# Interface edits in a minibinder against a bacterial MOSC domain-containing protein

This site on a bacterial MOSC domain-containing protein mixes hydrophobic side chains with acidic and basic ones across loops, helices and strands. A binder must cover the greasy parts while compensating any charged group that it shields from water. All structures and binding outcomes here are computed, and none has been tested by experiment.

Target sequence: MDPSLLQINQKPKSKGKPGLPKTSTDYAIVSKQGLENDFNNFRSFKKKNDPNMALMLLSYDIIKNLNIEGWPVQPGDLGENLTFNNIDYSKFSPLQQYRVGEIEMEISFICDPCMTLKHLPYIGNEKVKDFIKTLVGRRGWYARVLKPGKIRKGDLLKKI

Starting binder: MTLSERVAELRAAYEEVVGQVDTSQINEDSESLSELSARQLVLVIEKILRQARANPGDADKSRFYKLEFIRVFRFLERMAREQGVSAEDDDN

This is the structural model for those sequences.
Amino acid sequence: MDPSLLQINQKPKSKGKPGLPKTSTDYAIVSKQGLENDFNNFRSFKKKNDPNMALMLLSYDIIKNLNIEGWPVQPGDLGENLTFNNIDYSKFSPLQQYRVGEIEMEISFICDPCMTLKHLPYIGNEKVKDFIKTLVGRRGWYARVLKPGKIRKGDLLKKI
Amino acid sequence: MTLSERVAELRAAYEEVVGQVDTSQINEDSESLSELSARQLVLVIEKILRQARANPGDADKSRFYKLEFIRVFRFLERMAREQGVSAEDDDN
């Protein structure tokens, strides 16, 4: 099976609630700043919308393995914008370039788990330490957008 | 083996590994790992290092685990320096 875009996750700016889950969409418009309908407090306030963090990517194999270990993770729960199927998360490496639909992107670096994960209903303050421990070495990636455009669920992920 | 001895072995591995990959793109923003104790970090780092060494025929997977090993070990070393400085100030 070729690597493909399984789910697109975004969260428009909303008042006051940290940790609201991202919602899925069938397509999205991507600018150099990321998904146009996505707002990320960490990137906006602490990283000043760093273009190297424009998109967060995650391989679905991470979610499947976390589910096997008893964590009821759904696509989007780890804060990723793009959930990819049929690719091992270790295949990504800094400076690799990929095409997805109309966009081209370049891998930046591995994401760090964020304390906002404690807001997931199955995590909370009590379980966040154990959850972070299991996420080390199996997290998502940030990417910068090289060519803006439209992406759709099912688009193939092609290394260029 | 003591925690200090395990850290010393990890430091030796770090010096070897850090010369094998391009570290210019490592995310130094690792403060969320502060939820883990030094003992928990050592266990995680040892697991990552075993994965880096277990995949000699897969350059992508080997590189991935080496980068992650470097990142988490650097965090452990930073945490240890901060604790050691405090201990030296107060208890030595």
């Amino acid at each position: 099976m070729d690597p493909s875009l399984l789910q697109i996750n975004q969260k428009p700016k909303s008042k006051g609630k940290p940790g609201l889950p991202k919602t899925s969409t069938d397509y999205a418009i991507v600018s150099k700043q990321g998904l146009e309908n996505d707002f990320n407090n960490f990137r906006s306030f602490k990283k000043k919308n760093d273009p190297n963090m424009a998109l967060m990517l995650l391989s679905y194999d991470i979610i499947k393995n976390l589910n096997i270990e008893g964590w009821p993770v759904q696509p989007g729960d780890l804060g990723e914008n793009l959930t990819f199927n049929n690719i091992d998360y270790s295949k990504f490496s800094p400076l690799q370039q990929y095409r997805v639909g109309e966009i081209e992107m370049e891998i930046s670096f591995i994401c760090d788990p964020c304390m906002t994960l404690k807001h997931l209903p199955y995590i909370g303050n009590e379980k966040v330490k154990d959850f972070i421990k299991t996420l080390v070495g199996r997290r998502g990636w940030y990417a910068r957008v090289l060519k803006p455009g439209k992406i759709r669920k099912g688009d193939l992920l092609k290394k260029i | 083996m003591t925690l200090s001895e395990r850290v010393a072995e990890l430091r030796a591995a770090y010096e070897e590994v850090v010369g094998q990959v391009d570290t210019s793109q490592i995310n130094e923003d690792s403060e969320s790992l502060s939820e883990l104790s030094a003992r928990q970090l050592v266990l995680v780092i040892e697991k990552i290092l075993r994965q880096a060494r277990a995949n000699p025929g897969d350059a992508d997977k080997s590189r991935f685990y080496k980068l992650e090993f470097i990142r988490v070990f650097r965090f452990l070393e930073r945490m240890a320096r901060e604790q050691g400085v405090s201990a030296e100030d107060d208890d030595n």

Each round is compared with the parent sequence, the best design so far. Edits always refer to the binder.

1. Is this binder improved by E35D? It appears not; predicted binding worsens sharply. In binder helix 2, Glu35 lies against target Met115 and Ile132. Aspartate keeps the charge with less reach, but the variant cannot be placed reliably, so the cause is uncertain. The parent sequence stands.

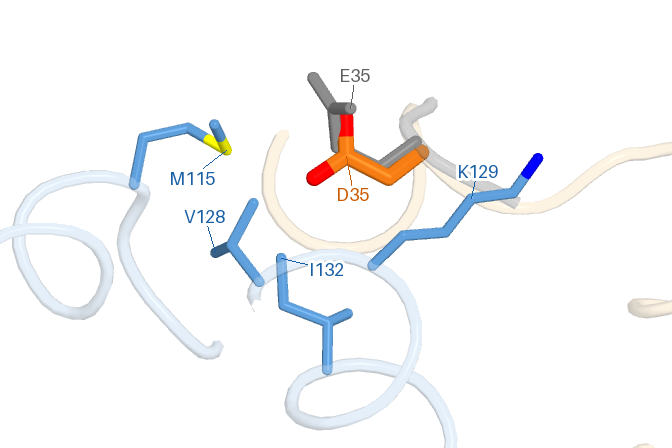
E35D overlaid on the parent's pose near target Met115 and Ile132, with the old side chain gray, the new one orange and target residues blue. Here and below, any dashes link polar atoms that lie close in one sampled model; the text follows the consensus of the predictions, so the two can differ.

2. What is the expected binding outcome of S32R? Probably greatly diminished binding, and the edit is dropped. Ser32, in binder helix 2, hydrogen-bonds to target Asp112 and the backbone of Pro113. Arginine may be too bulky there, though no dependable pose confirms this.

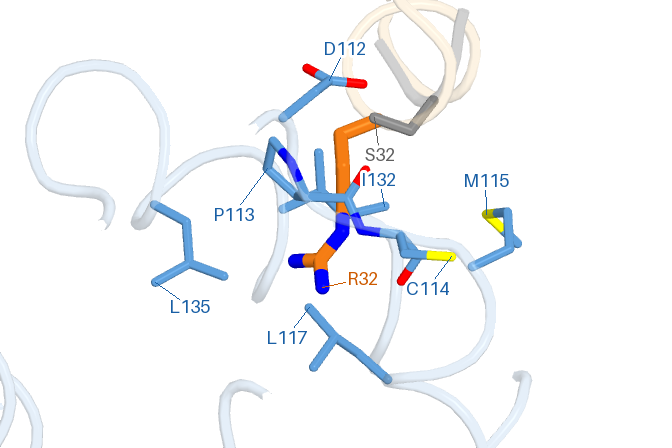
S32R overlaid on the parent's pose near target Asp112, Pro113 and Cys114.

3. After L36W, Q40W and K61Y, does the binder bind the target more or less avidly? Far less avidly, the prediction suggests. In the parent, binder loop residue Leu36 rests on target Lys129 and Lys133, binder Gln40 grazes Lys129, and binder Lys61 pairs with target Asp88. Added bulk or lost charge could hurt, but the variant's pose is unresolved. All three are discarded.

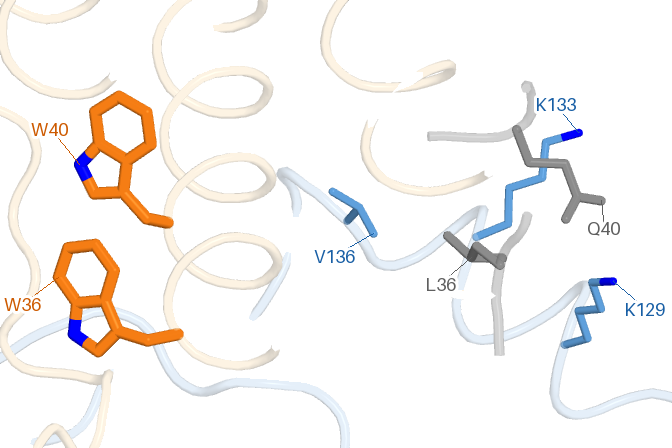
L36W and Q40W overlaid on the parent's pose near target Lys129, Lys133 and Val136.

4. Is this binder improved by Q40D? It appears so; predicted binding strengthens. In binder helix 3, Gln40 only brushes target Lys129, whereas Asp40 lies against target Lys133 and forms a salt bridge with it. This charge pairing plausibly explains the gain, and binder Glu68 also picks up contact with target Ile110. Q40D joins the parent sequence.

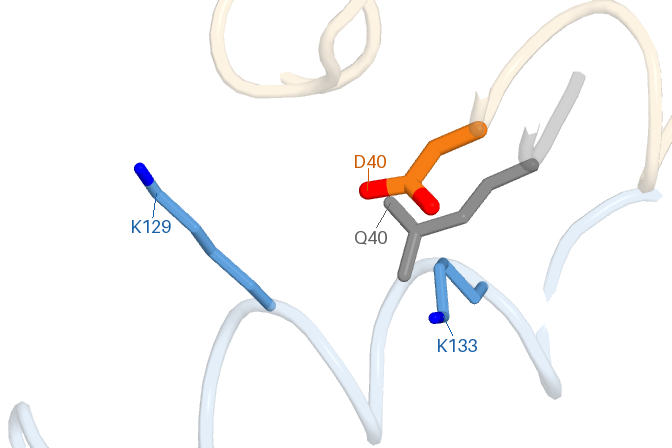
Q40D beside target Lys129 and Lys133.

5. What is the expected binding outcome of F64W? Probably diminished binding. Phe64, in binder helix 4, nestles among target Tyr89, Ser90, Ile110, Gly137 and Trp141. Tryptophan keeps the large hydrophobic partners but loses Ser90 and Gly137, suggesting that the bigger ring fits less well. Phenylalanine stays.

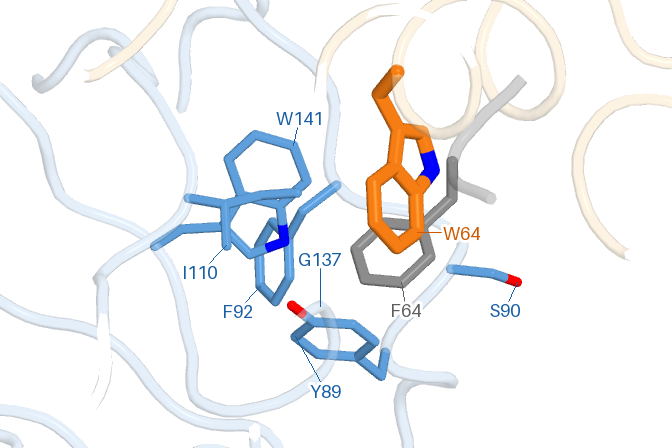
F64W among target Tyr89, Ser90, Ile110, Gly137 and Trp141.

6. After R63K, does the binder bind more or less avidly? Less avidly, as modelled. Arg63, in binder helix 4, hydrogen-bonds to target Ser93 and the backbones of Ser90 and Phe92, while lysine hardly reaches Ser93. Charge alone seems no substitute for arginine's branched hydrogen-bond donors, and Arg63 remains.

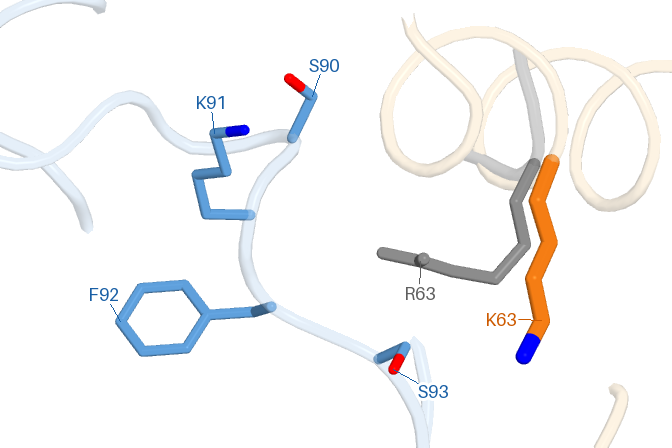
R63K beside target Ser90, Phe92 and Ser93.

7. Is this binder improved by I48M? It appears not; predicted binding hardly changes. From binder helix 3, both side chains merely skim target Val136, so this hydrophobic swap adds no evident contact. It is not kept.

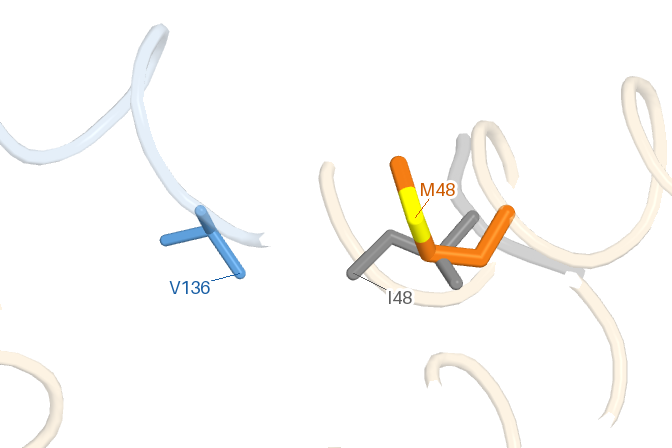
I48M beside target Val136.

8. What is the expected binding outcome of E35D with Q40D now present? Probably improved binding. Either acid at binder position 35 touches target Met115. Binder Leu33 newly settles against target Asp112 and Val136, while binder Asn27 and Ser32 lose hydrogen bonds and binder Glu31 loses its salt bridge to target Lys46. Helix 2 may be reseating, trading polar contacts for packing. Only Q40D distinguishes this variant from that of round 1, so the effect appears to depend on context. E35D is carried forward.

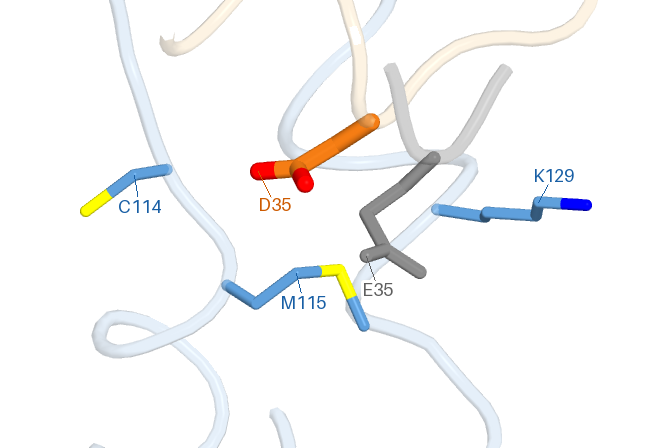
E35D beside target Cys114, Met115 and Lys129.

9. After L36V, D40E and R63K, does the binder bind more or less avidly? Much less avidly, by prediction, with no trustworthy pose. The edits alter binder Leu36, which meets target Ile132; binder Asp40, paired with target Lys133; and binder Arg63, bonded to the target's Ser90 backbone. R63K is unfavorable alone in round 6, but each edit's share here is unknown. None is kept.

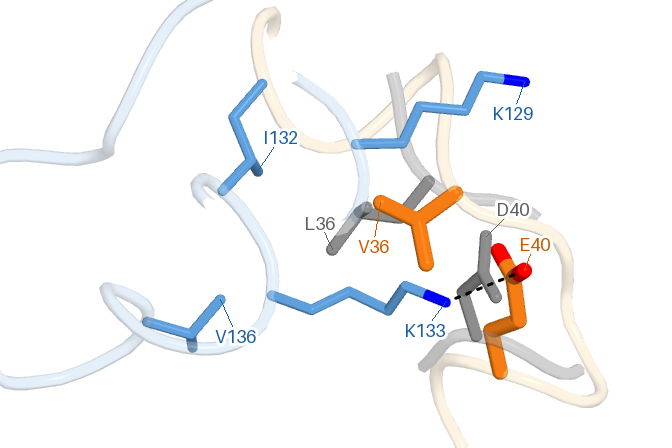
D40E and L36V near target Lys129, Ile132 and Lys133.

10. Is this binder improved by R71Y? It appears not; modelled binding worsens. Arg71, in binder helix 4, forms a salt bridge with target Asp112, whereas neutral tyrosine leans on target Arg139. Binder Leu33 also loses its packing. New hydrogen bonds elsewhere apparently fail to compensate, and arginine stays.

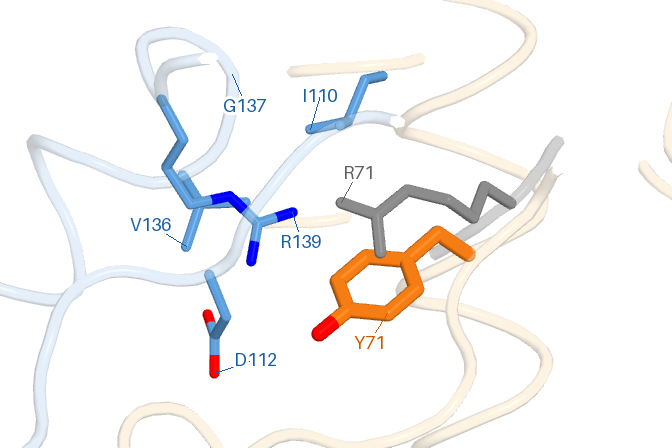
R71Y near target Asp112 and Arg139.

11. What is the expected binding outcome of D35M? Probably diminished binding. Binder Met35 keeps the contact with target Met115 and adds Ile132, but binder Leu33 parts from target Asp112. The extra hydrophobic contact may come at the cost of how helix 2 sits. Aspartate is retained.

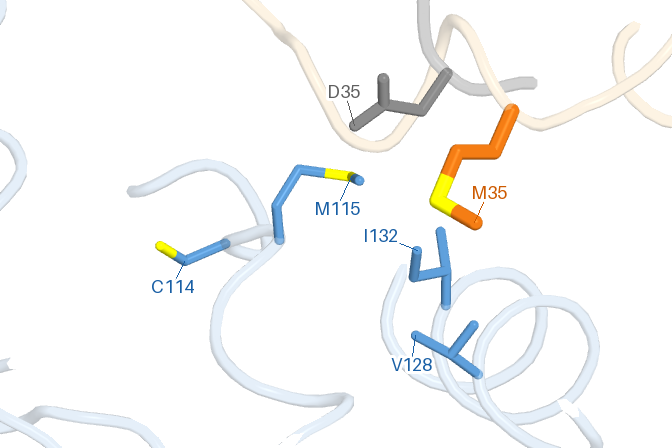
D35M beside target Met115 and Ile132.

12. After Q25G, S32G and K61R, does the binder bind more or less avidly? Far less avidly, the modelling suggests. Binder loop residue Gln25 covers target Pro94 and Leu95, and binder Ser32 meets target Cys114; the glycines make only glancing contact. Binder Arg61 preserves the salt bridge to target Asp88 and adds contact with Ser90. Lost packing and a floppier backbone are plausible causes, though neither is isolated. The set is dropped.

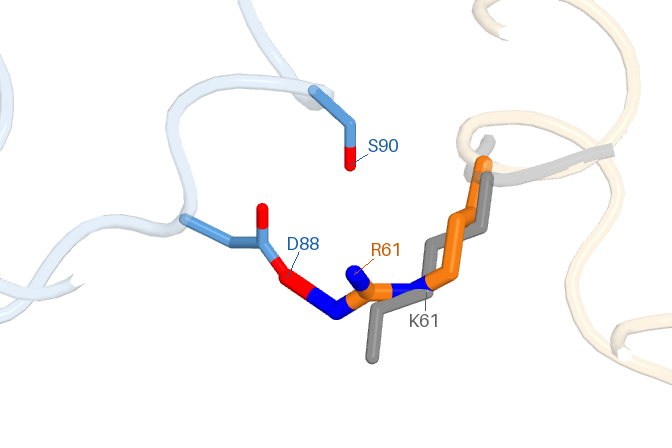
K61R beside target Asp88 and Ser90.

13. Is this binder improved by D60T? It appears not; computed binding worsens. In binder helix 4, threonine still touches target Lys91 but cannot replace the salt bridge that Asp60 makes with it. The charge seems to matter, and Asp60 stays.

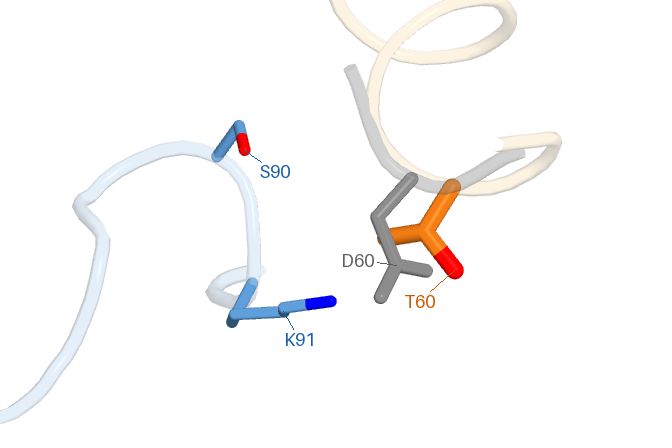
D60T beside target Ser90 and Lys91.

14. What is the expected binding outcome of D35N? Probably severely diminished binding. Binder Asn35 still meets target Met115, but binder Leu33 again leaves target Asp112, while contacts form elsewhere. Asparagine is nearly aspartate's size, which hints at a role for charge, although the contacts do not explain so large a drop. The edit is discarded.

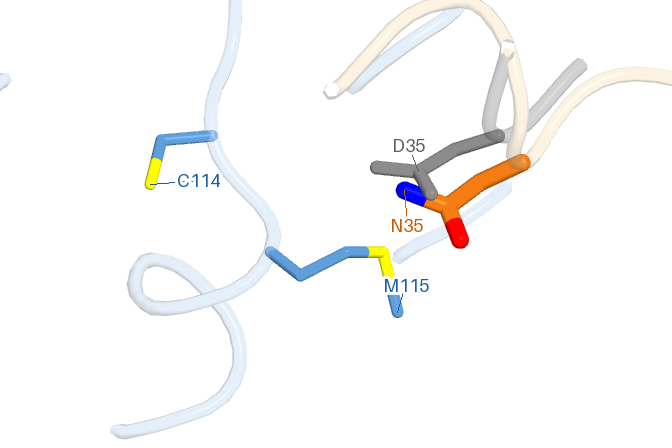
D35N beside target Cys114 and Met115.

15. After S30A, L36D and V44M, does the binder bind more or less avidly? Much less avidly, as predicted. In the parent, binder Ser30 grazes target Asp112, binder Leu36 rests on target Ile132, and binder Val44 lies against target Lys133 and Val136. A charge facing isoleucine could be costly, as could crowding at position 44, but no reliable pose emerges. The parent sequence is unchanged.

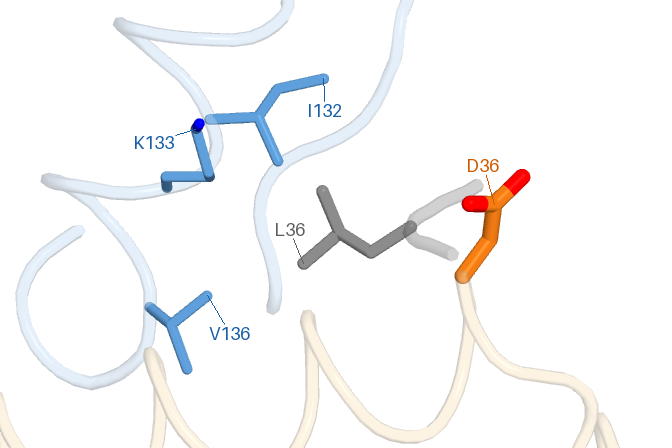
L36D overlaid on the parent's pose near target Ile132, Lys133 and Val136.

16. Is this binder improved by L43D, K47R and I48F? It appears so; predicted binding strengthens. All three sit in binder helix 3. Leu43 has no lasting contact, whereas Asp43 forms a salt bridge with target Lys133. Lys47 sits near the like charge of target Arg138, whereas Arg47 hydrogen-bonds to the target backbone at Lys133 and Val136 and touches Thr134. Phe48 covers target Val136 and Gly137, where isoleucine only skims Val136, although binder Glu68 loses contact with Gly137. Each edit looks chemically useful, but none can be credited alone. All enter the parent sequence.

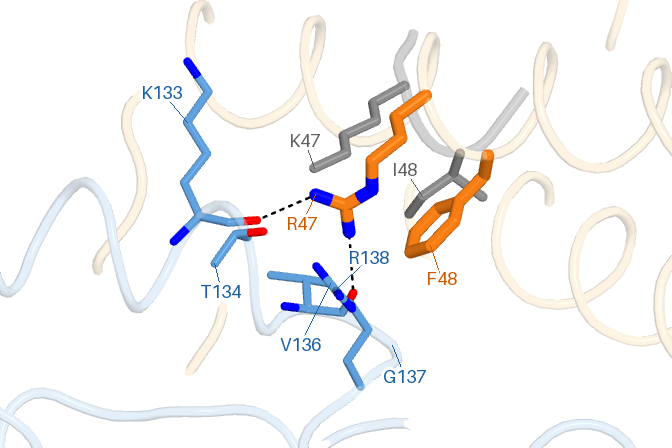
K47R and I48F near target Lys133, Val136, Gly137 and Arg138.

17. What is the expected binding outcome of Q25D, N27V and V72F? Probably greatly diminished binding. Binder Asp25 largely gives up glutamine's contact with target Pro94 and Leu95, while binder Val27 still meets target Phe109. In binder helix 4, Phe72 presses on target Val136, which valine scarcely reaches, but binder Leu36 and Val44 lose target Lys133. The loop edits or displacement by the ring could be responsible. None is kept.

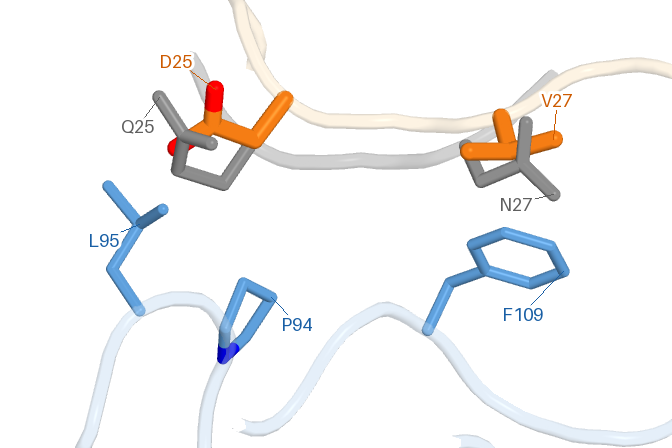
Q25D and N27V near target Pro94, Leu95 and Phe109.

The best design overall carries E35D, Q40D, L43D, K47R and I48F. It ranks far above the start, with a confidently predicted interface.

Final binder: MTLSERVAELRAAYEEVVGQVDTSQINEDSESLSDLSARDLVDVIERFLRQARANPGDADKSRFYKLEFIRVFRFLERMAREQGVSAEDDDN

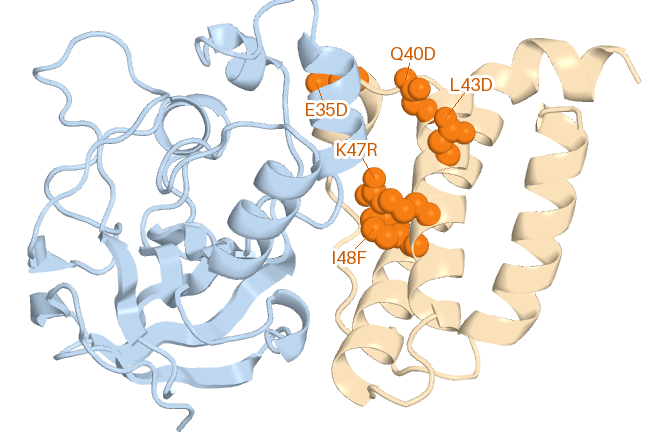
The final complex, with the target pale blue, the binder pale orange and side chains that differ from the start as orange spheres.

The predictions favor a binder whose helix 3 surrounds target Lys133 with short acids at positions 40 and 43 and valine at 44. Arginine at 47 bonds to the target backbone, and phenylalanine at 48 covers target Val136 and Gly137, though the edits at 43, 47 and 48 are supported only as a group. In binder helix 4, they favor phenylalanine over tryptophan at 64 and arginine over lysine at 63, with Asp60, Lys61 and Arg71 complementing target Lys91, Asp88 and Asp112, respectively. Binder Gln25, Leu33 and Leu36 supply further packing, and position 35 does best with aspartate once Asp40 is present.

The predictions disfavor neutral replacements at binder positions 35, 60 and 71, arginine at 32, and every tested combination that replaces Gln25 or Leu36.